User: The target is a type I restriction modification DNA specificity domain-containing protein from Bacillota, possibly just one domain of it.

Target sequence: MKMIKLCDLASYINGYAFKPEDRGDVGLPIIRIQDLTGNAHDLGFYNGEYPPKIEINNGDVLISWSASLGVYVWNRGKALLNQHIFKVVFDKEHIDKNYFVYALMCKLSEMKTKNSWCNYETYYKKRL

Starting nanobody, numbered sequentially: QVQLVESGGGLVQAGGSLRLSCAASGFTISTRNMWWYRQAPGKEREWVAAINSDGSKTWYADSVKGRFTISRDNAKNTVYLQMNSLKPEDTAVYYCNVALQESGVLAVDYWGQGTQVTVSA

A model of the two together, with the target as the first chain:
């Protein structure tokens, strides 16, 4: 077990900077912070071409640390990630997703007091 | 304790109608967006319809637009899905969903147990 930076555990993909004119009534849902928290007055949908990396599917781990600090495990089907929410891609270390989510939840208060969440360190046990 | 209980599913012939209900308890739906999803055998759960907290706006997946209507009765703490002109491809388990904010996470999704809708040719 060793301390490792969050940036060294996984990749973090920012959402797409959708413009107001991109938001329509047809296509895949665009997911903003207020859509995650259930307080959105308006939903938005997008029916155009998009970079595949901003697509989210069930089981994807999402992180916000700006306006609403927290972590979320997406389970509402195929959707498109809006800017300022990050999708976690476990392409670096072999780490258990549930452990990662739990460890991040334990660090949330510390993350609020630092400039870069990427530099936060946590303990993890490498899976064999 | 937060619960969502769906009802109103059943077997219906193509072209028929069903009305689903989602009774919520343990929270007040009046401040929350509410969703309907469905899951057909061998497929991933897909979004069907959404309604905002005061019911002033509704949204539908392309596959159901013009045939399904979501509504809410905040006094009864209940959400409805009126399904008209049903097709065999509408056969699925239908789920009600809400996101509530909880300590340590942005939100937690709550789902009902679902209600089966089967549309025969």
């Amino acid at each position: 077990m060793k301390m490792i930076k969050l940036c060294d555990l996984a990749s973090y993909i920012n959402g797409y900077a959708f413009k107001p004119e991109d938001r329509g009534d047809v296509g895949l849902p665009i997911i903003r912070i207020q859509d995650l928290t259930g307080n959105a007055h308006d939903l938005g949908f997008y029916n155009g071409e998009y970079p595949p990396k901003i697509e989210i599917n069930n089981g994807d781990v999402l992180i916000s640390w700006s306006a609403s600090l927290g972590v979320y495990v997406w389970n509402r089907g195929k959707a498109l990630l809006n800017q300022h929410i990050f999708k976690v891609v476990f392409d670096k270390e072999h780490i258990d997703k549930n452990y990662f989510v739990y460890a991040l939840m334990c660090k949330l208060s510390e993350m609020k007091t630092k400039n870069s969440w990427c530099n936060y360190e946590t303990y993890y046990k490498k899976r064999l | 304790q937060v619960q969502l209980v769906e009802s109103g599913g059943g077997l219906v012939q193509a072209g028929g109608s069903l009305r689903l209900s989602c009774a919520a308890s343990g929270f007040t739906i009046s401040t929350r967006n509410m969703w309907w999803y469905r899951q057909a055998p061998g497929k991933e759960r897909e979004w069907v319809a959404a309604i905002n907290s005061d019911g002033s706006k509704t949204w539908y997946a392309d596959s159901v637009k013009g045939r399904f209507t979501i509504s809410r009765d905040n006094a009864k703490n209940t959400v409805y899905l009126q399904m008209n002109s049903l097709k065999p491809e509408d056969t699925a388990v239908y789920y009600c969903n809400v996101a509530l904010q909880e300590s340590g996470v942005l939100a937690v999704d709550y789902w009902g147990q679902g209600t089966q809708v089967t549309v025969s040719a």

The structures and effects discussed here come from a prediction model, with no binding measurements behind them.

What does W59→R do in the nanobody's CDR2?

Model: It ranks worse than the starting design. W59 lies against target D42, L43 and F45, while the arginine variant cannot be docked with confidence. A flexible, charged chain is probably a poor substitute for a broad ring on this partly hydrophobic patch.

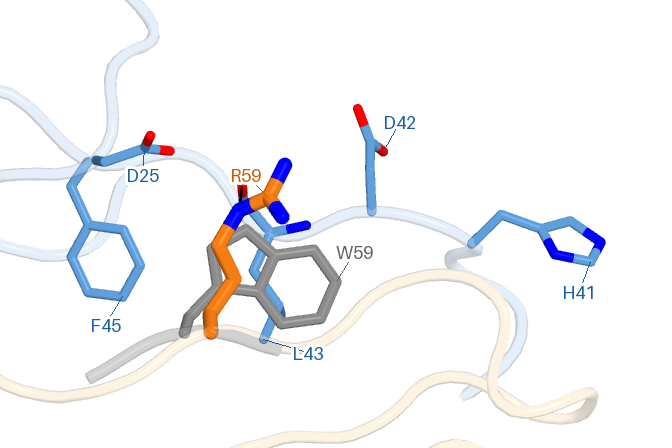
W59→R near target D42, L43 and F45, with the old side chain gray, the new one orange and target residues blue. These views use one predicted model apiece and draw its polar contacts as dashes; only those that persist from model to model count as bonds in the text.

User: What about S56→Y in CDR2 with L106→I in CDR3?

Model: Computed binding goes down. S56 only grazes target H41, but L106 nestles against target L36, S68, G70 and Y72 and forms a backbone hydrogen bond with V71. No reliable pose emerges, so either tyrosine's bulk or isoleucine's branching near the backbone could be responsible.

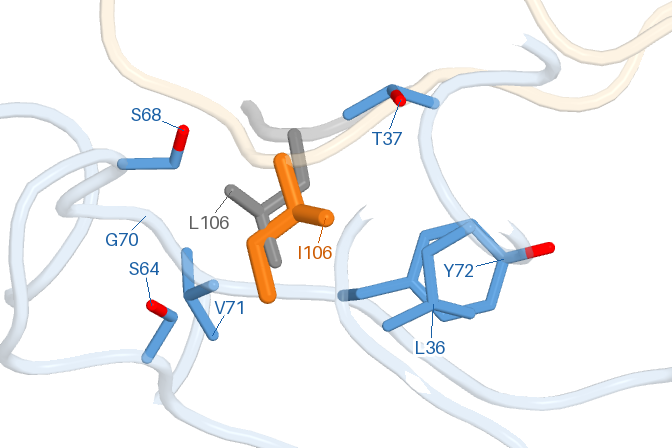
L106→I near target L36, G70, V71 and Y72.

User: And N33→E in CDR1 with V105→Y in CDR3?

Model: The pair is predicted to be damaging. N33 hydrogen-bonds to the target backbone at G38 and A40, and V105 touches target M105. Glutamate's side chain cannot donate hydrogen bonds as asparagine's can, and tyrosine needs more room than valine, but the variant's placement is too uncertain to tell which matters.

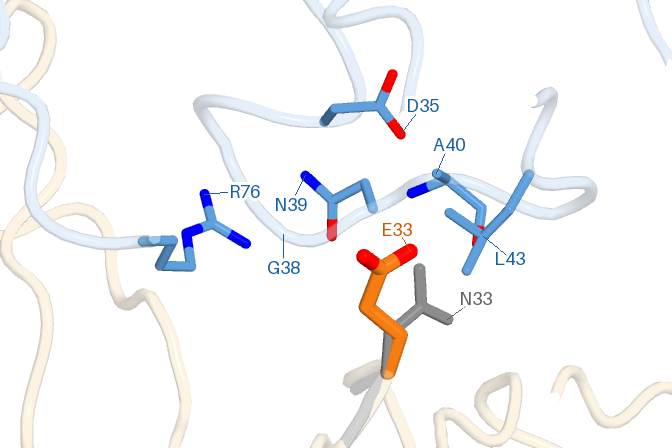
N33→E near target G38, N39 and A40.

User: How does R32→K in CDR1 fare with A99→T in CDR3?

Model: This variant comes out behind in the prediction. R32 hydrogen-bonds to target N39 and the backbone of T37, which the shorter lysine may not manage. A99 brushes target L36, T37, G38 and R76, so threonine might also crowd the site. There is no dependable pose to check either idea.

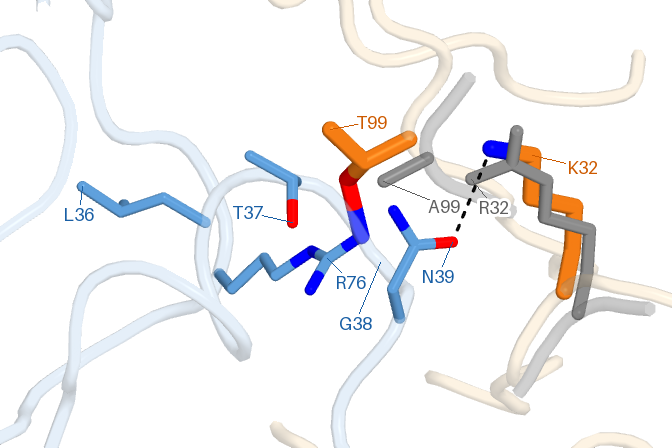
R32→K and A99→T near target T37, G38, N39 and R76.

User: Suppose CDR2 takes K57→L, along with A99→Y?

Model: That is expected to be a weaker binder, and its position on the target is unresolved. Leucine cannot keep K57's salt bridge to target D42, and tyrosine puts a large ring where alanine just meets the surface. Either could account for the loss.

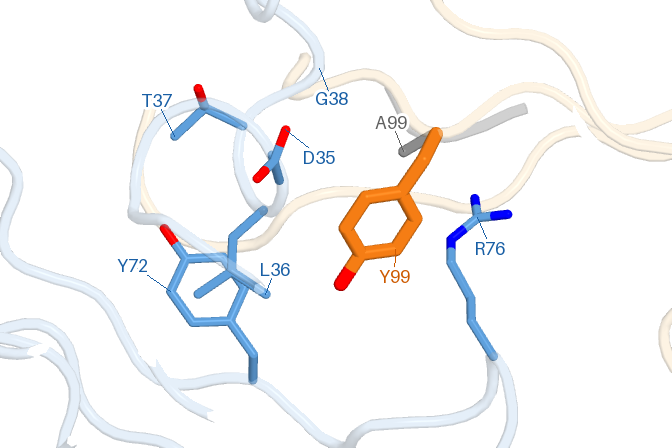
A99→Y near target L36, T37, G38 and R76.

User: What happens with K57→R and L106→F?

Model: They rank worse, with no trustworthy pose. Arginine retains the charge that pairs with target D42, so suspicion leans toward phenylalanine fitting poorly beside target L36 and Y72, though the mutations are not tested separately.

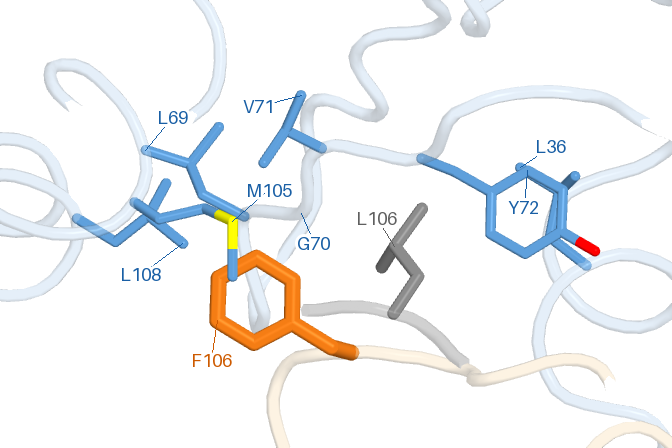
L106→F near target L36, V71 and Y72.

User: And K57→R with Q101→K in CDR3?

Model: This variant ranks far better and becomes the baseline. R57 preserves the salt bridge to target D42, while K101 only skims T37, which glutamine rested against. Framework residues W47, D62 and W111 gain contact with target P29, V26 and R76, respectively, as V105 leaves target M105 and L106 leaves S68. Closer framework packing may explain the gain, but neither mutation can be credited alone.

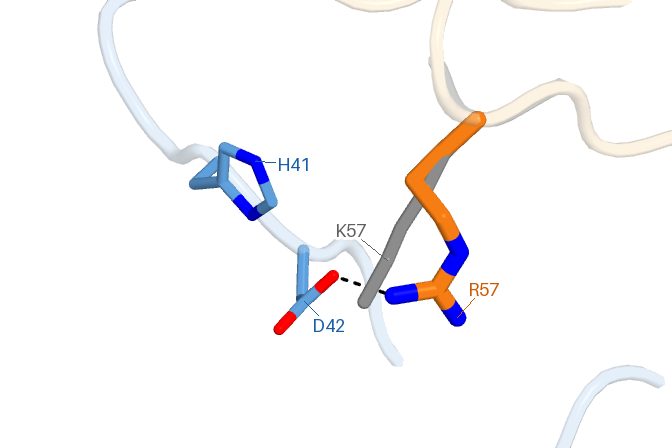
K57→R near target H41 and D42.

User: From there, what do L106→V and D109→E do in CDR3?

Model: Computed binding drops sharply. In the baseline, L106 touches target V71 and D109 forms a salt bridge with target R76. Valine shortens one side chain and glutamate lengthens the other, possibly upsetting the loop's fit, but the new arrangement is uncertain.

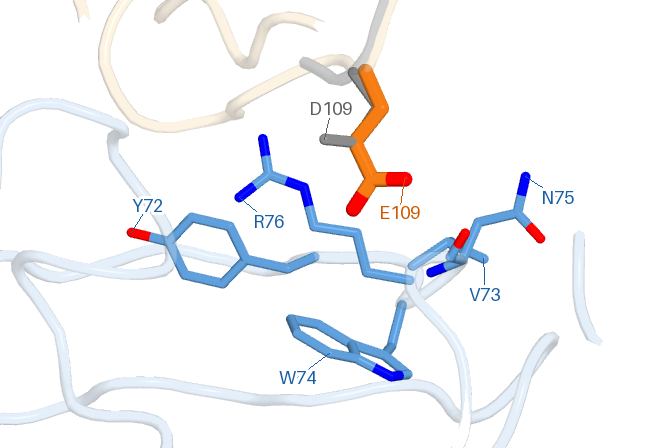
D109→E near target Y72, N75 and R76.

User: What about T31→R in CDR1 with N52→S in CDR2?

Model: The pair falls far behind in the prediction and yields no convincing complex. T31 lightly touches target N39, and N52 hydrogen-bonds to the backbone of target H41. Serine may be too short for that bond, or arginine too large for its spot.

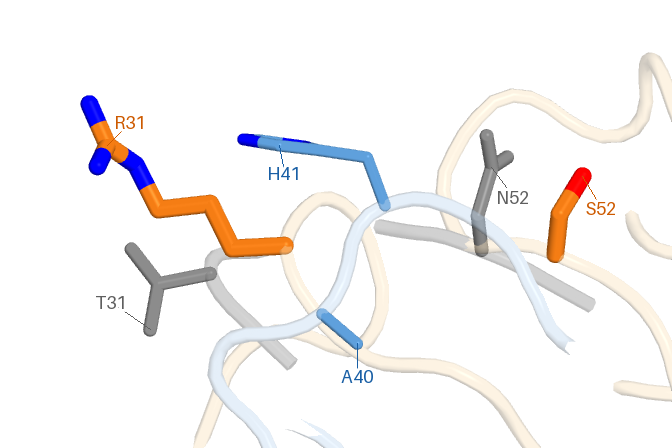
T31→R and N52→S near target A40 and H41.

User: And R57→S with N97→R at the base of CDR3?

Model: A much weaker binder is expected. Serine gives up the salt bridge to target D42, while N97, at the fringe of target R76, becomes a like charge that could repel it. With no settled pose, both explanations remain open.

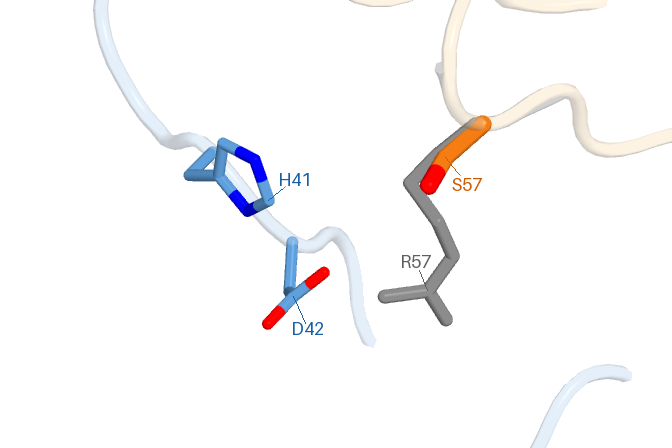
R57→S overlaid on the baseline pose, near target H41 and D42.

User: How about L100→K and D109→A, both in CDR3?

Model: They are predicted to be advantageous, and both enter the baseline. L100 has no consistent target contact, and K100 only brushes L36, T37 and G38. A109 forfeits the salt bridge but still leans on target R76 and makes a backbone hydrogen bond to N75.

The pose shifts: binder W35 gains target P29, S103 gains Y72, and G104 pairs with the V71 backbone. Meanwhile, binder R32 loses its bond to T37, and L106 leaves V71. The new fit seems to outweigh the lost charge pair, though which mutation drives it is unclear.

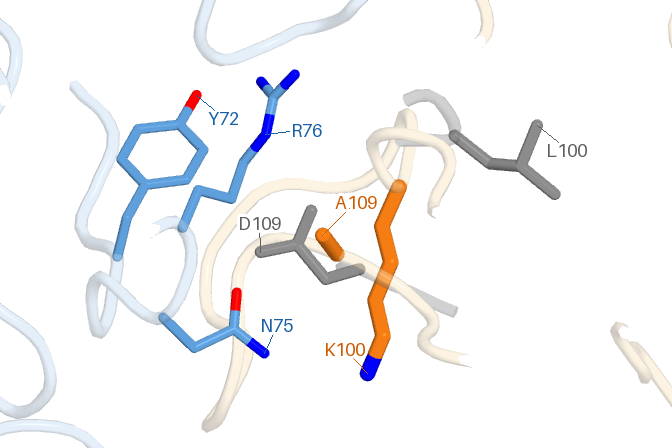
D109→A and L100→K, with target Y72, N75 and R76.

User: What do S56→T and R57→E do?

Model: They rank far worse, and no pose stands out. Baseline R57 forms salt bridges with target D25 and D42, so glutamate would face like charges. That is a likelier cause than adding a methyl group to S56, at the edge of target H41, though neither is isolated.

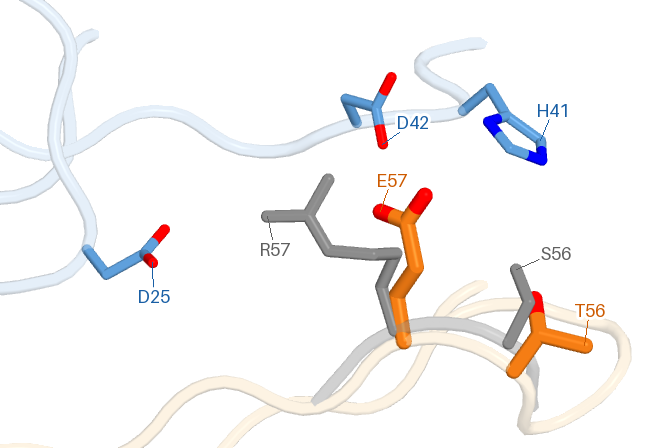
S56→T and R57→E overlaid on the baseline pose, near target D25, H41 and D42.

User: And W35→Q in CDR1 with N52→S?

Model: The combination is predicted to be severely damaging, with no reliable docking. W35 covers target P29, L43, F45 and R76, a largely nonpolar surface that glutamine probably suits poorly. Serine again puts the bond to target H41 at risk, so the blame may be shared.

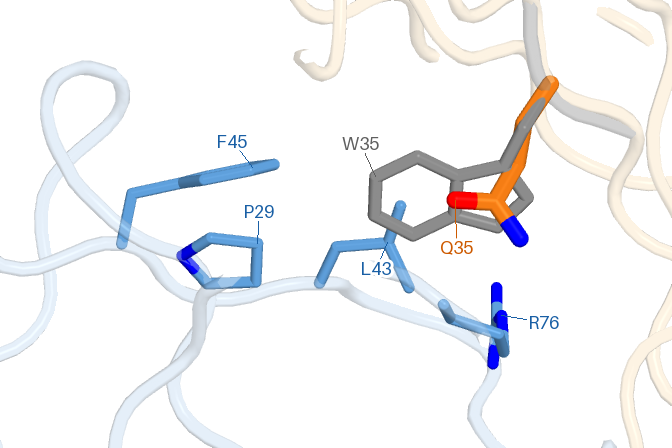
W35→Q overlaid on the baseline pose, near target P29, L43, F45 and R76.

User: What does K101→L do alone?

Model: Computed binding goes up, making this the baseline. Lysine hardly meets target T37 and N39, whereas leucine settles against T37 and G38. Binder T31 and N33 also gain backbone hydrogen bonds to target N39. A compact nonpolar side chain appears to seat better here and may help CDR1 engage.

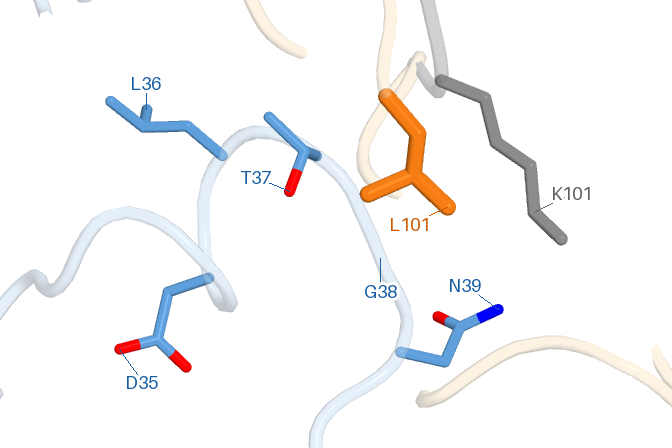
K101→L near target T37, G38 and N39.

User: How do W59→N and A107→N in CDR3 fare?

Model: They come out far behind, without a credible pose. W59 now hydrogen-bonds to target D25 and lies across D25, D42, L43 and F45, more surface than asparagine could plausibly cover. Enlarging A107, which sits against target N75, may also contribute.

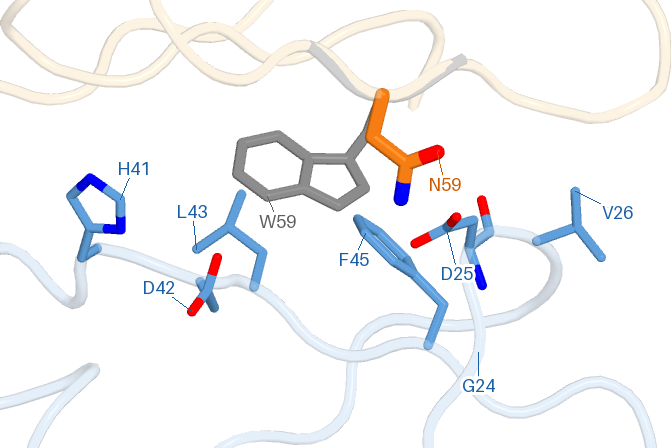
W59→N overlaid on the baseline pose, near target D25, D42, L43 and F45.

User: What about L106→P?

Model: It ranks worse. L106 now rests on target N98 and V101, while proline makes no lasting contact. Binder L101 picks up target L36, Y72 and W74, but T31 and N33 lose their bonds to target N39. Proline's rigid ring may reshape CDR3 at CDR1's expense.

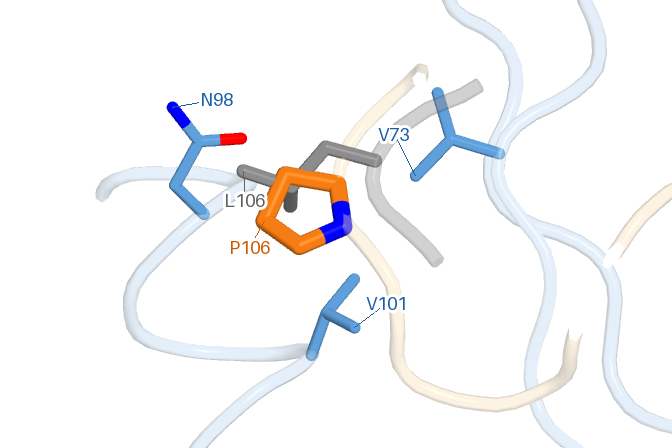
L106→P near target V73, N98 and V101.

User: And W59→F?

Model: It is expected to be a far weaker binder. Phenylalanine still touches target D25, L43 and F45, but loses the D25 hydrogen bond and the D42 contact. Binder N33 gains target L43, yet it and T31 let go of N39. Aromatic character alone seems insufficient: tryptophan's size and ring NH probably both matter.

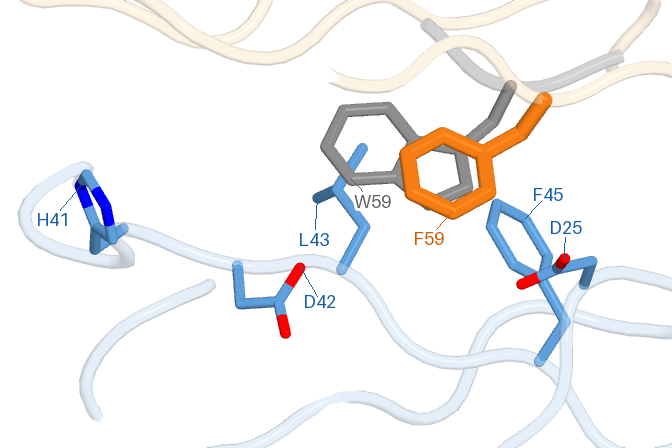
W59→F near target D25, D42, L43 and F45.

User: Which design is best overall, and what does this target want?

Model: The best carries K57→R, L100→K, Q101→L and D109→A. It ranks far better than the start, with a moderately confident predicted interface.

Final sequence: QVQLVESGGGLVQAGGSLRLSCAASGFTISTRNMWWYRQAPGKEREWVAAINSDGSRTWYADSVKGRFTISRDNAKNTVYLQMNSLKPEDTAVYYCNVAKLESGVLAVAYWGQGTQVTVSA

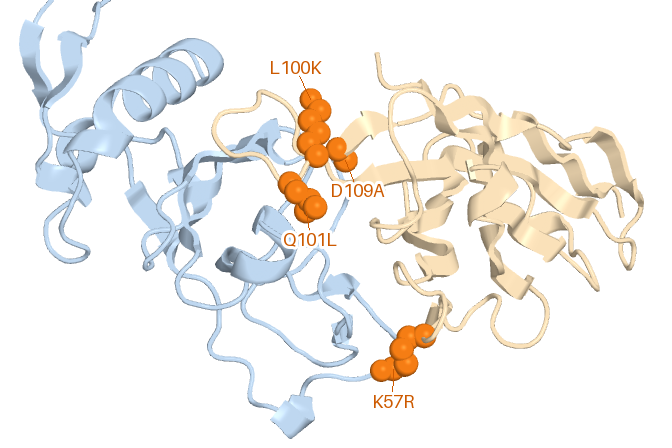
The final complex, with the target pale blue, the binder pale orange and the changed side chains as orange spheres.

The predictions favor tryptophan at binder position 59, over target D25, D42, L43 and F45, and a positive charge at 57, facing D25 and D42. In CDR3, they favor leucine at 101 against target T37 and G38, and leucine at 106 near target N98 and V101. K100 and the small A109 are supported as a pair, with no salt bridge to target R76 required.

Binder W35 and W47 supply aromatic packing on target P29 and F45, and N33 and N52 hydrogen-bond along the target's N39 to H41 loop, although none is tested alone. CDR3 also hydrogen-bonds to the target backbone at V71, V73 and N75.

The predictions argue most directly against replacing W59 or putting proline at 106. Paired mutations also suggest avoiding a neutral or acidic residue at 57, serine at 52, glutamine at 35 and larger side chains at 99.